# Substitutions in a minibinder for the XisI protein

The target is the XisI protein from Bacteroidota.

Target sequence: MDSKVNTYRTLITELLTQYANAPAIFIGDDQVEEQLIIDAERDHYQILTIGWENGKRVYYPVFHLDIKNGKIWVQEDATDFDIVGELERRGVSKDDIVLAFHAPYKRPYTGYAVA

Starting binder sequence: DELKRLIARARRELRSEASFDALRRAAAALNGDGGGLTPRFLEEMIVRLKRLLANPDATDEQIDKIFRKIFQRAGVPEEDYDDAYDELLDAARQ

Backbone model:
Amino acid sequence: MDSKVNTYRTLITELLTQYANAPAIFIGDDQVEEQLIIDAERDHYQILTIGWENGKRVYYPVFHLDIKNGKIWVQEDATDFDIVGELERRGVSKDDIVLAFHAPYKRPYTGYAVA
Amino acid sequence: DELKRLIARARRELRSEASFDALRRAAAALNGDGGGLTPRFLEEMIVRLKRLLANPDATDEQIDKIFRKIFQRAGVPEEDYDDAYDELLDAARQ
Repeated sequence: MDSKVNTYRTLITELLTQYANAPAIFIGDDQVEEQLIIDAERDHYQILTIGWENGKRVYYPVFHLDIKNGKIWVQEDATDFDIVGELERRGVSKDDIVLAFHAPYKRPYTGYAVA
Repeated sequence: DELKRLIARARRELRSEASFDALRRAAAALNGDGGGLTPRFLEEMIVRLKRLLANPDATDEQIDKIFRKIFQRAGVPEEDYDDAYDELLDAARQ
């Protein structure tokens, strides 16, 4: 029995896995990695960039998506990959996507769900 | 056409650390009225932009996406993105 939420779990996992497996654009002596973190029981999905670059600590969730109340909450989207557009191309309605990196008062003007 | 012009400006003008420092300051200034462009997010965007600009195989679309995410977080309305591009690149032209 597939539900909308199970469909979203599968889709998010596929997209983040595709991104994590893509060839790195930055090649050289950097000591930075991207970690795919999946908690499908609680519906938290991340890619974390972590390591050291030019003597500075790198530690940032470049993707963080949650499934909450039947919708995909985009908490962070800090890459050149258009994950929101890809979700839409894969059939996710704008009414089921919340751009959670916007404060709630800004969300009505985005064309996506408020909550 | 407009996208190609703007990305060609970016590739031409963003070549030194000084230009990226100017870009950082200009981008932060866009965030002045209730935007959500945090310093950490902006730095992540700048790092990725540097990587894309150094990669001869990077597409104009990839570079454009970085700028558009900066504008989105800064709260720039979509109809103003071309002007925001010019503002950032004018600042970086030092």

All structures here are computer models, and the binding effects are predicted from them rather than measured.

## Round 1: R73W

Is R73W expected to keep, gain or lose binding relative to the parent, the best design so far?

Result: It is likely to lose a great deal. In the parent, binder Arg73, on helix 4, forms a salt bridge with the target's Glu76 and rests against its Phe101. With tryptophan there is no reliable model of the complex, perhaps because a bulky, uncharged ring cannot replace that charge pair.

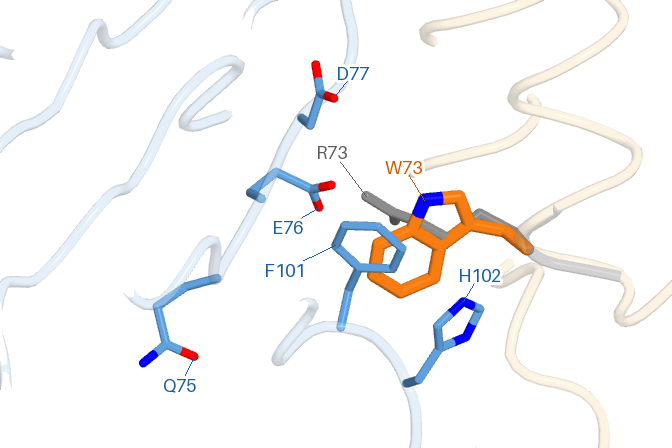
R73W, superimposed on the parent's pose near target Glu76 and Phe101, with the old side chain gray, the new one orange and target residues blue. These views use one predicted model apiece and draw its polar contacts as dashes; a bond that most other predictions lack is treated as absent in the text.

## Round 2: N55A and R73F

How should the variant with N55A and R73F rank against the parent?

Result: Below it in predicted binding. Binder loop position 55 makes no consistent contact before or after. Phe73 gives up the target's Glu76 and Phe101 for its Tyr60, and the binder repositions, losing salt bridges from Arg48 and Arg51 while gaining one from Arg40. Position 73 seems the likelier cause, but the substitutions are not separated.

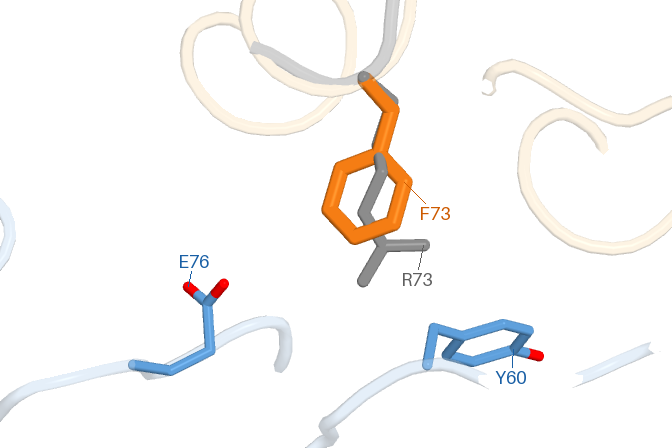
R73F near target Tyr60 and Glu76, with the parent superimposed on the new pose.

## Round 3: R40I

Is R40I a favourable change for binding?

Result: No, it is predicted to be unfavourable. Isoleucine at this helix 3 position touches the target's Tyr60, as arginine does, and binder Gln72 even gains a backbone hydrogen bond with target His102. The contacts do not explain the decline.

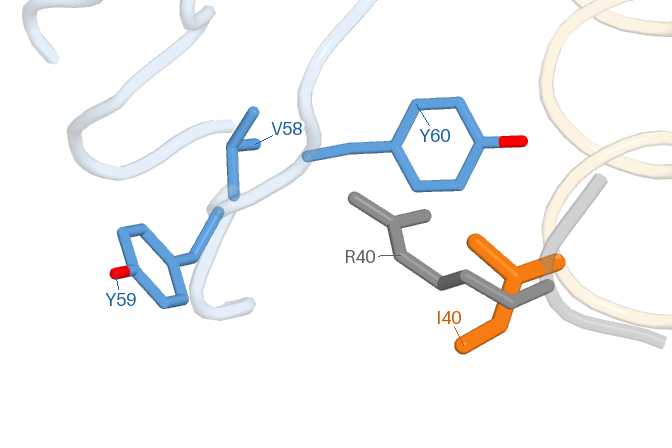
R40I beside target Val58, Tyr59 and Tyr60.

## Round 4: R51V

In what direction, if any, would R51V move binding?

Result: Downward, in the prediction. Binder Arg51, on helix 3, lies against the target's Ile25 and Phe26 and pairs with its Glu53. The short, uncharged valine keeps only Phe26. Binder Arg48 also loses its links to target Tyr19 and Glu34. New hydrogen bonds from the binder's Gly34 apparently do not compensate.

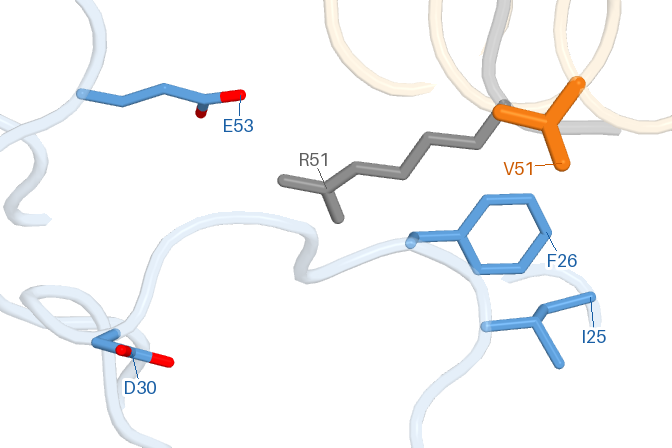
R51V among target Ile25, Phe26 and Glu53.

## Round 5: R73N

Would you expect R73N to loosen the binder's hold?

Result: Yes, the modelled hold loosens. Asn73 stays against the target's Phe101 and gains a backbone hydrogen bond with its His102, but the salt bridge to Glu76 is gone. Polarity alone seems insufficient if the side chain does not engage that acid.

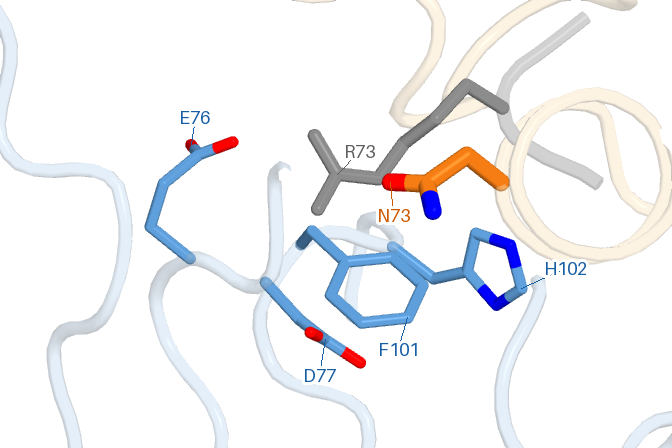
R73N near target Glu76, Phe101 and His102.

## Round 6: R73H

Is R73H harmful or helpful to the complex?

Result: Neither; it is predicted to be roughly neutral, and the parent stays. His73 replaces the salt bridge with a hydrogen bond to the target's Glu76 and touches its Asp77 and Phe101. Contacts elsewhere change just as they do with asparagine, which suggests that the link to Glu76 makes the difference.

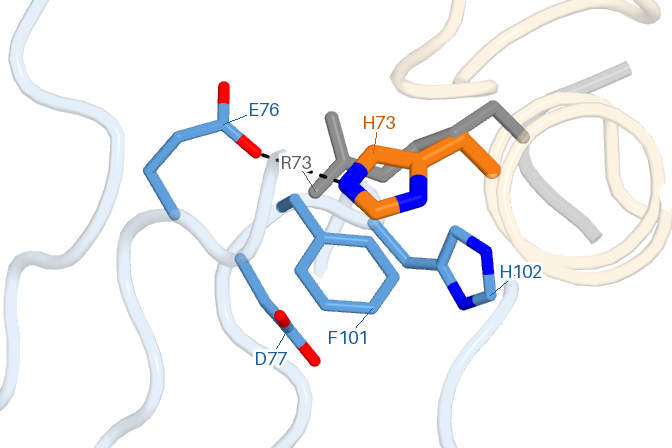
R73H near target Glu76, Asp77 and Phe101.

## Round 7: R40Y

Should the R40Y variant keep, gain or lose binding?

Result: A large loss is likely. Binder Arg40 lies along the target's Tyr60, but a tyrosine in its place leaves the binder's position uncertain. A rigid ring may fit less well than a flexible chain, although there are no dependable contacts to confirm this.

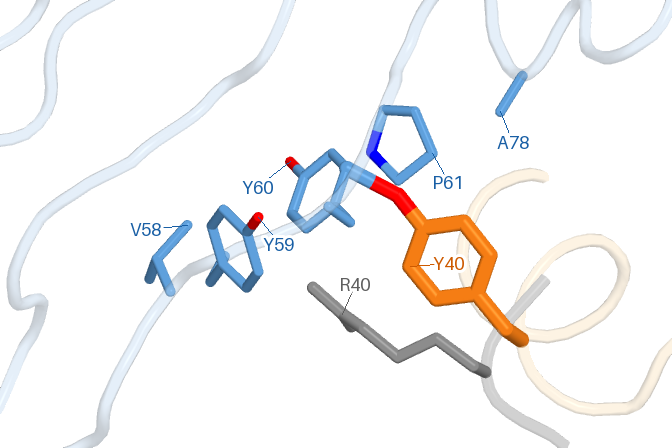
R40Y near target Tyr59, Tyr60 and Pro61.

## Round 8: F41L and G75T

Where should the variant with F41L and G75T rank against the parent?

Result: Far below it in predicted binding. In the parent, Phe41 on helix 3 covers the target's Glu76 and Ala78, while binder Gly75 sits in a loop without regular target contact. The variant cannot be placed with confidence. Leucine may fill the site poorly, or threonine may strain the loop; this round cannot tell which.

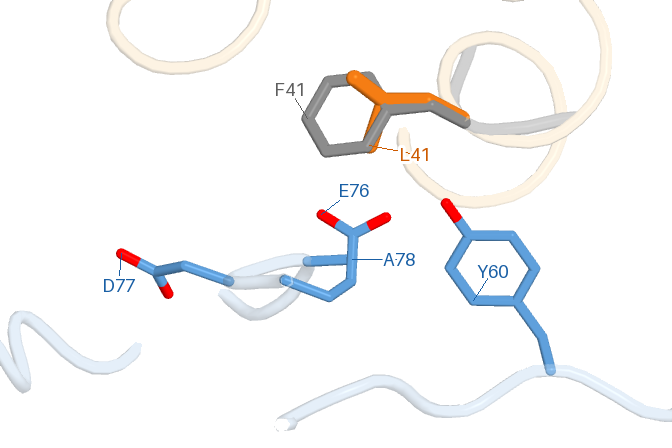
F41L, superimposed on the parent's pose near target Glu76 and Ala78.

## Round 9: E44L

Could E44L be called favourable for binding?

Result: No, the prediction is unfavourable. Binder Glu44, on helix 3, sits against the target's Tyr60 and Val62. Leucine keeps Tyr60 but exchanges Val62 for Ala78. Even beside these largely nonpolar neighbours, the shape of the side chain may count for more than added hydrophobicity.

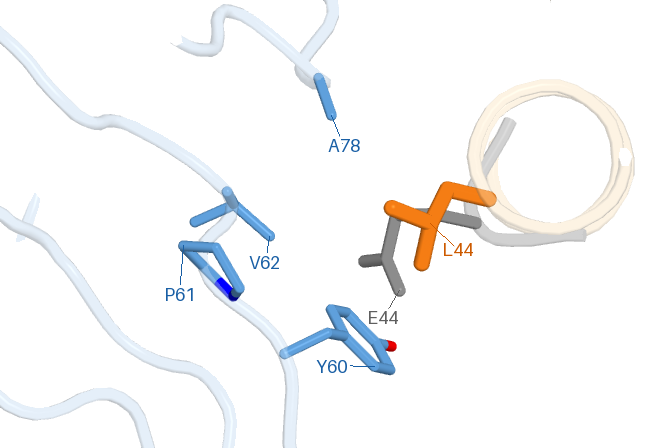
E44L among target Tyr60, Val62 and Ala78.

## Round 10: G35L and R73Q

Which way, if at all, would G35L and R73Q together move binding?

Result: Sharply downward, by prediction. The parent's loop residue Gly35 only grazes the target's Lys106, while its Arg73 pairs with target Glu76. No trustworthy arrangement emerges for the variant. Losing the charge pair is a plausible cause, but a bulkier, stiffer loop could also contribute.

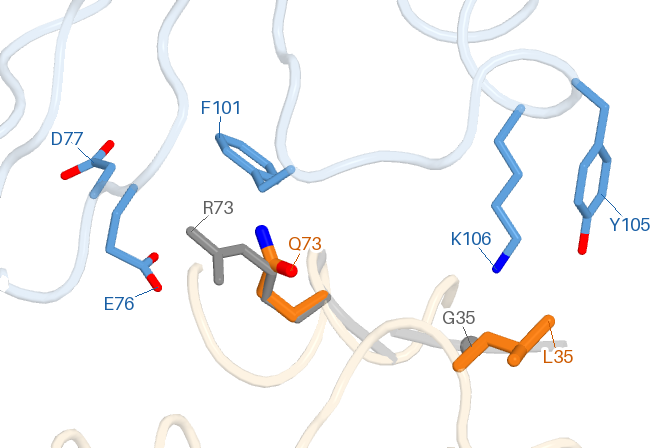
R73Q and G35L, superimposed on the parent's pose near target Glu76, Phe101 and Lys106.

## Round 11: K65G

Would K65G be expected to loosen the hold on the target?

Result: No, it tightens the modelled hold, and this variant becomes the parent. Binder Lys65, on helix 4, touches the target's Asp80 and forms a salt bridge with its Asp82. Glycine merely brushes Asp80. The contacts do not account for the gain, but this salt bridge appears dispensable.

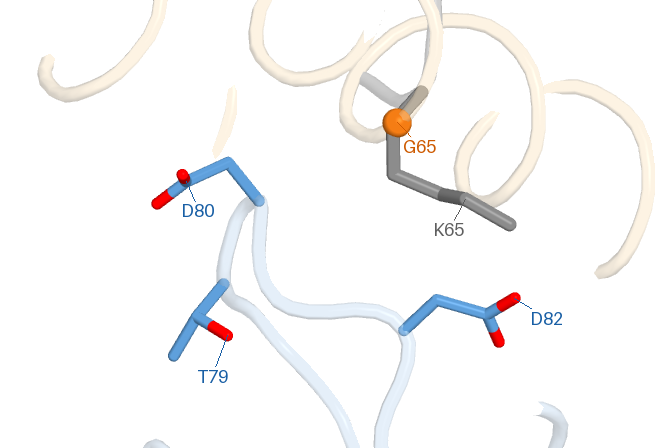
K65G near target Asp80 and Asp82.

## Round 12: R40W

Does R40W harm or help the complex?

Result: It is predicted to be very harmful. In the current parent, Arg40 touches the target's Tyr60 and hydrogen-bonds to the backbone of its Tyr59. Tryptophan keeps Tyr60 and reaches Glu76 and Ala78, but loses that bond. Binder Arg48 also loses its hydrogen bond to target Thr49. The large ring may unsettle helix 3 despite its wider contact.

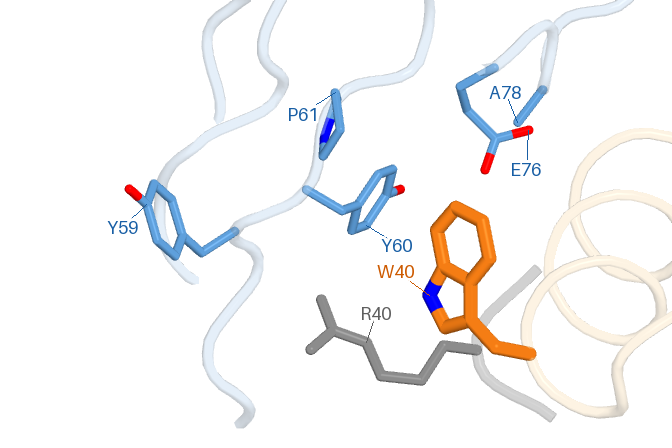
R40W near target Tyr59, Tyr60, Glu76 and Ala78.

## Round 13: L52F and R73K

With L52F and R73K, is the binder expected to keep, gain or lose binding?

Result: It is likely to keep it, and the parent is retained. Lys73 preserves the salt bridge to the target's Glu76 and the contact with its Phe101, adding hydrogen bonds with Asp77 and His102. On binder helix 3, Phe52 loses leucine's contact with target Asp80, and the binder settles differently. Lysine looks a workable replacement, though opposing effects could be cancelling.

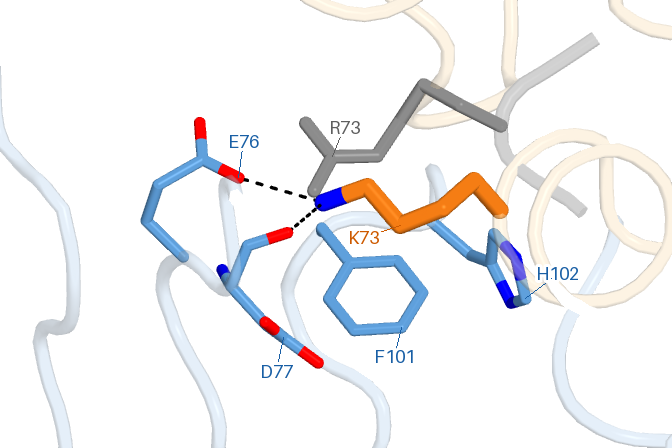
R73K near target Glu76, Asp77, Phe101 and His102.

## Round 14: G36N and Q72H

How should the variant with G36N and Q72H be ranked against the parent?

Result: Above it in predicted binding, so both substitutions are carried forward. In the binder's loop, Asn36 hydrogen-bonds to the backbone of target Phe101, where glycine has no lasting contact. On helix 4, His72 keeps glutamine's contact with Phe101 and adds a hydrogen bond to target His102. Both plausibly secure this target loop, but neither is tested alone.

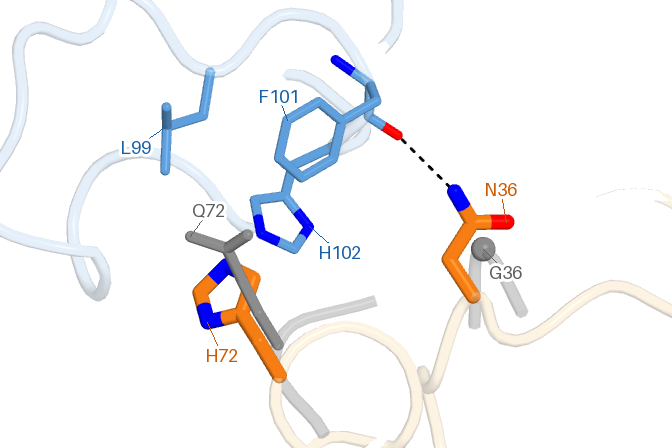
Q72H and G36N around target Phe101 and His102.

## Round 15: V47F

Would V47F be a favourable change for binding?

Result: Yes, it is predicted to be favourable, and the variant becomes the parent. Binder Val47, on helix 3, hardly reaches the target's Glu53. Phenylalanine lies against both Glu53 and Val32, probably covering surface that valine leaves open. Binder Asn55 also gains a hydrogen bond to the backbone of target Ala24.

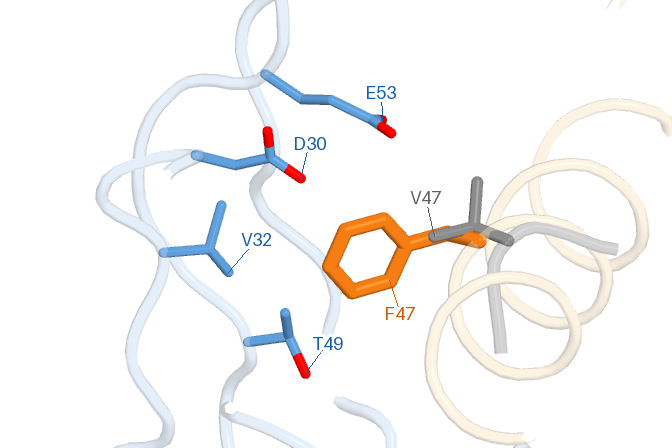
V47F near target Val32 and Glu53.

## Round 16: M45I

In what direction, if any, does M45I shift binding?

Result: Steeply downward, in the prediction. Binder Met45, on helix 3, spans the target's Ala78 and Thr79, whereas the shorter, branched isoleucine reaches only Ala78. Binder Gln62 loses its hydrogen bond to target Asp80, and binder Glu17 comes near the like-charged target Glu53. Methionine's reach and flexibility may help seat the whole binder.

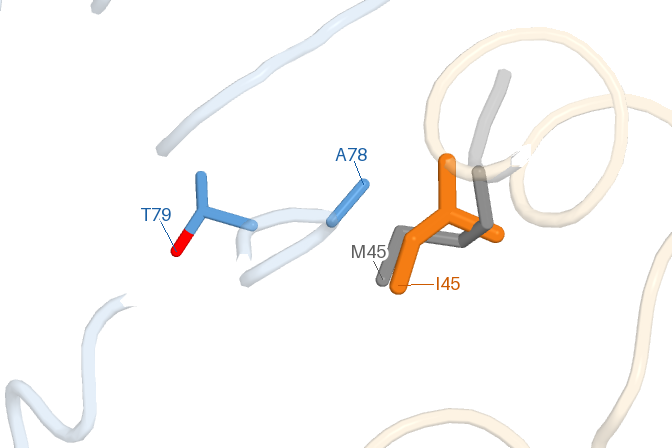
M45I beside target Ala78 and Thr79.

## Round 17: E44A

Do you expect E44A to loosen the binder's hold?

Result: Yes, a looser hold is predicted. Ala44 still touches the target's Tyr60 but, like leucine earlier, misses its Val62. Binder Arg40 and Asn55 also lose their hydrogen bonds to the target's backbone. The two substitutions at position 44 together suggest that touching both Tyr60 and Val62 matters.

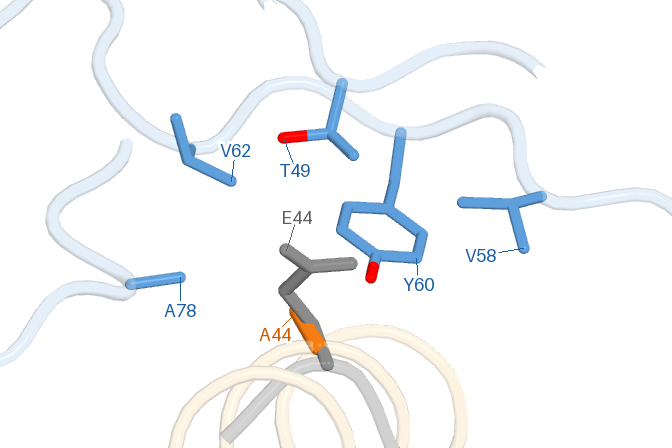
E44A near target Tyr60 and Val62.

## Round 18: R40Q

Is R40Q helpful or harmful to the complex?

Result: Very harmful, as modelled. Gln40 only skims the target's Tyr60 and Pro61 and lacks arginine's hydrogen bond to the Tyr59 backbone. Binder Glu44 ends up near target Glu34, another negative charge, and Arg48, Arg51 and Leu52 of the binder each lose a contact. Since all the replacements tried at position 40 fare worse, arginine's combination of length, flexibility and charge seems important.

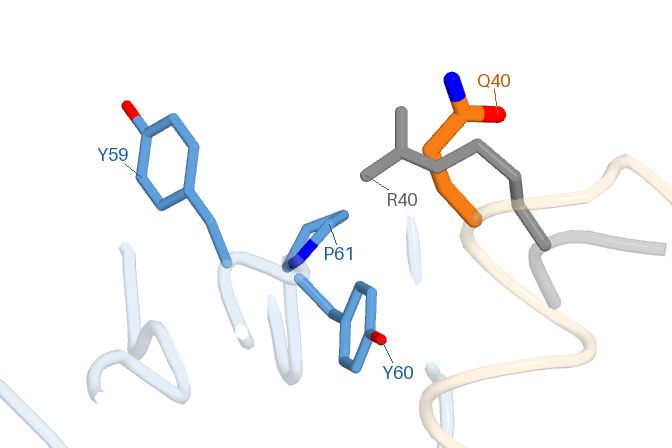
R40Q near target Tyr59, Tyr60 and Pro61.

## Round 19: F41M and K69R

Is the variant with F41M and K69R likely to keep, gain or lose binding?

Result: It is likely to lose heavily. The parent's Phe41 rests on the target's Ala78. Its Lys69, on helix 4, forms a salt bridge with target Asp77 and hydrogen-bonds to the backbones of Thr79 and Phe81. The variant has no dependable modelled position. Arginine's broader tip may not fit where lysine's does, but the loss of the Phe41 ring could equally be responsible.

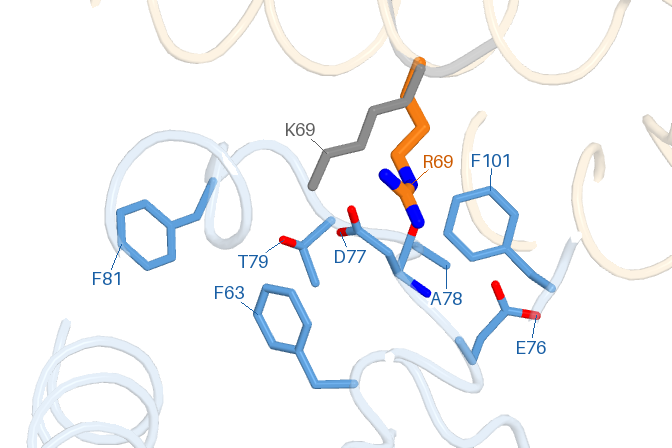
K69R, superimposed on the parent's pose near target Asp77, Thr79 and Phe81.

## The design with G36N, V47F, K65G and Q72H

The best design overall comes from round 15 and carries these four substitutions. Its predicted binding is far better than that of the starting binder, and its interface is modelled with confidence.

Final binder sequence: DELKRLIARARRELRSEASFDALRRAAAALNGDGGNLTPRFLEEMIFRLKRLLANPDATDEQIDGIFRKIFHRAGVPEEDYDDAYDELLDAARQ

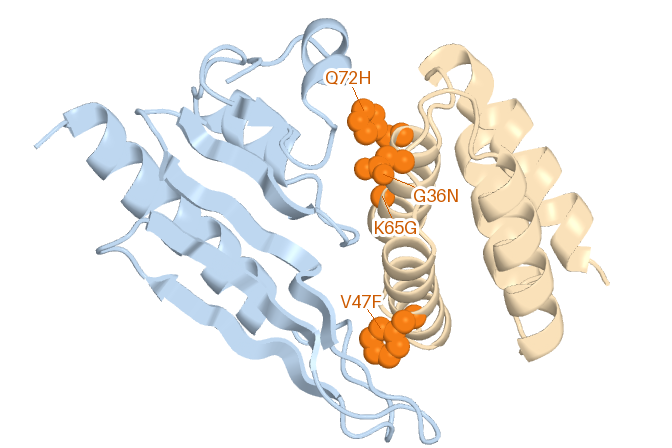
The whole final complex, with the target pale blue, the binder pale orange and the side chains that differ from the start as orange spheres.

## What this target wants from a binder

On binder helix 3, the predictions favour arginine at 40 along the target's Tyr59 and Tyr60, glutamate at 44 against Tyr60 and Val62, and methionine at 45 across Ala78 and Thr79. They also favour an aromatic ring at 47, against target Val32 and Glu53, and arginine over valine at 51. Binder Arg48, never substituted, links the target's Tyr19, Glu34 and Thr49.

On helix 4, position 73 appears to need a side chain that bonds with target Glu76 while touching Phe101: arginine, histidine or possibly lysine. Binder His72 and Asn36, as a pair, suit the target's Phe101 and His102, and glycine is preferred to lysine at 65. Binder Phe41 and Lys69 are prudent to keep, although they are changed only in double substitutions.

The predictions weigh against replacing the binder's Arg40, putting tryptophan or asparagine at 73, shortening the reach of 45, and using side chains at 44 that miss target Val62.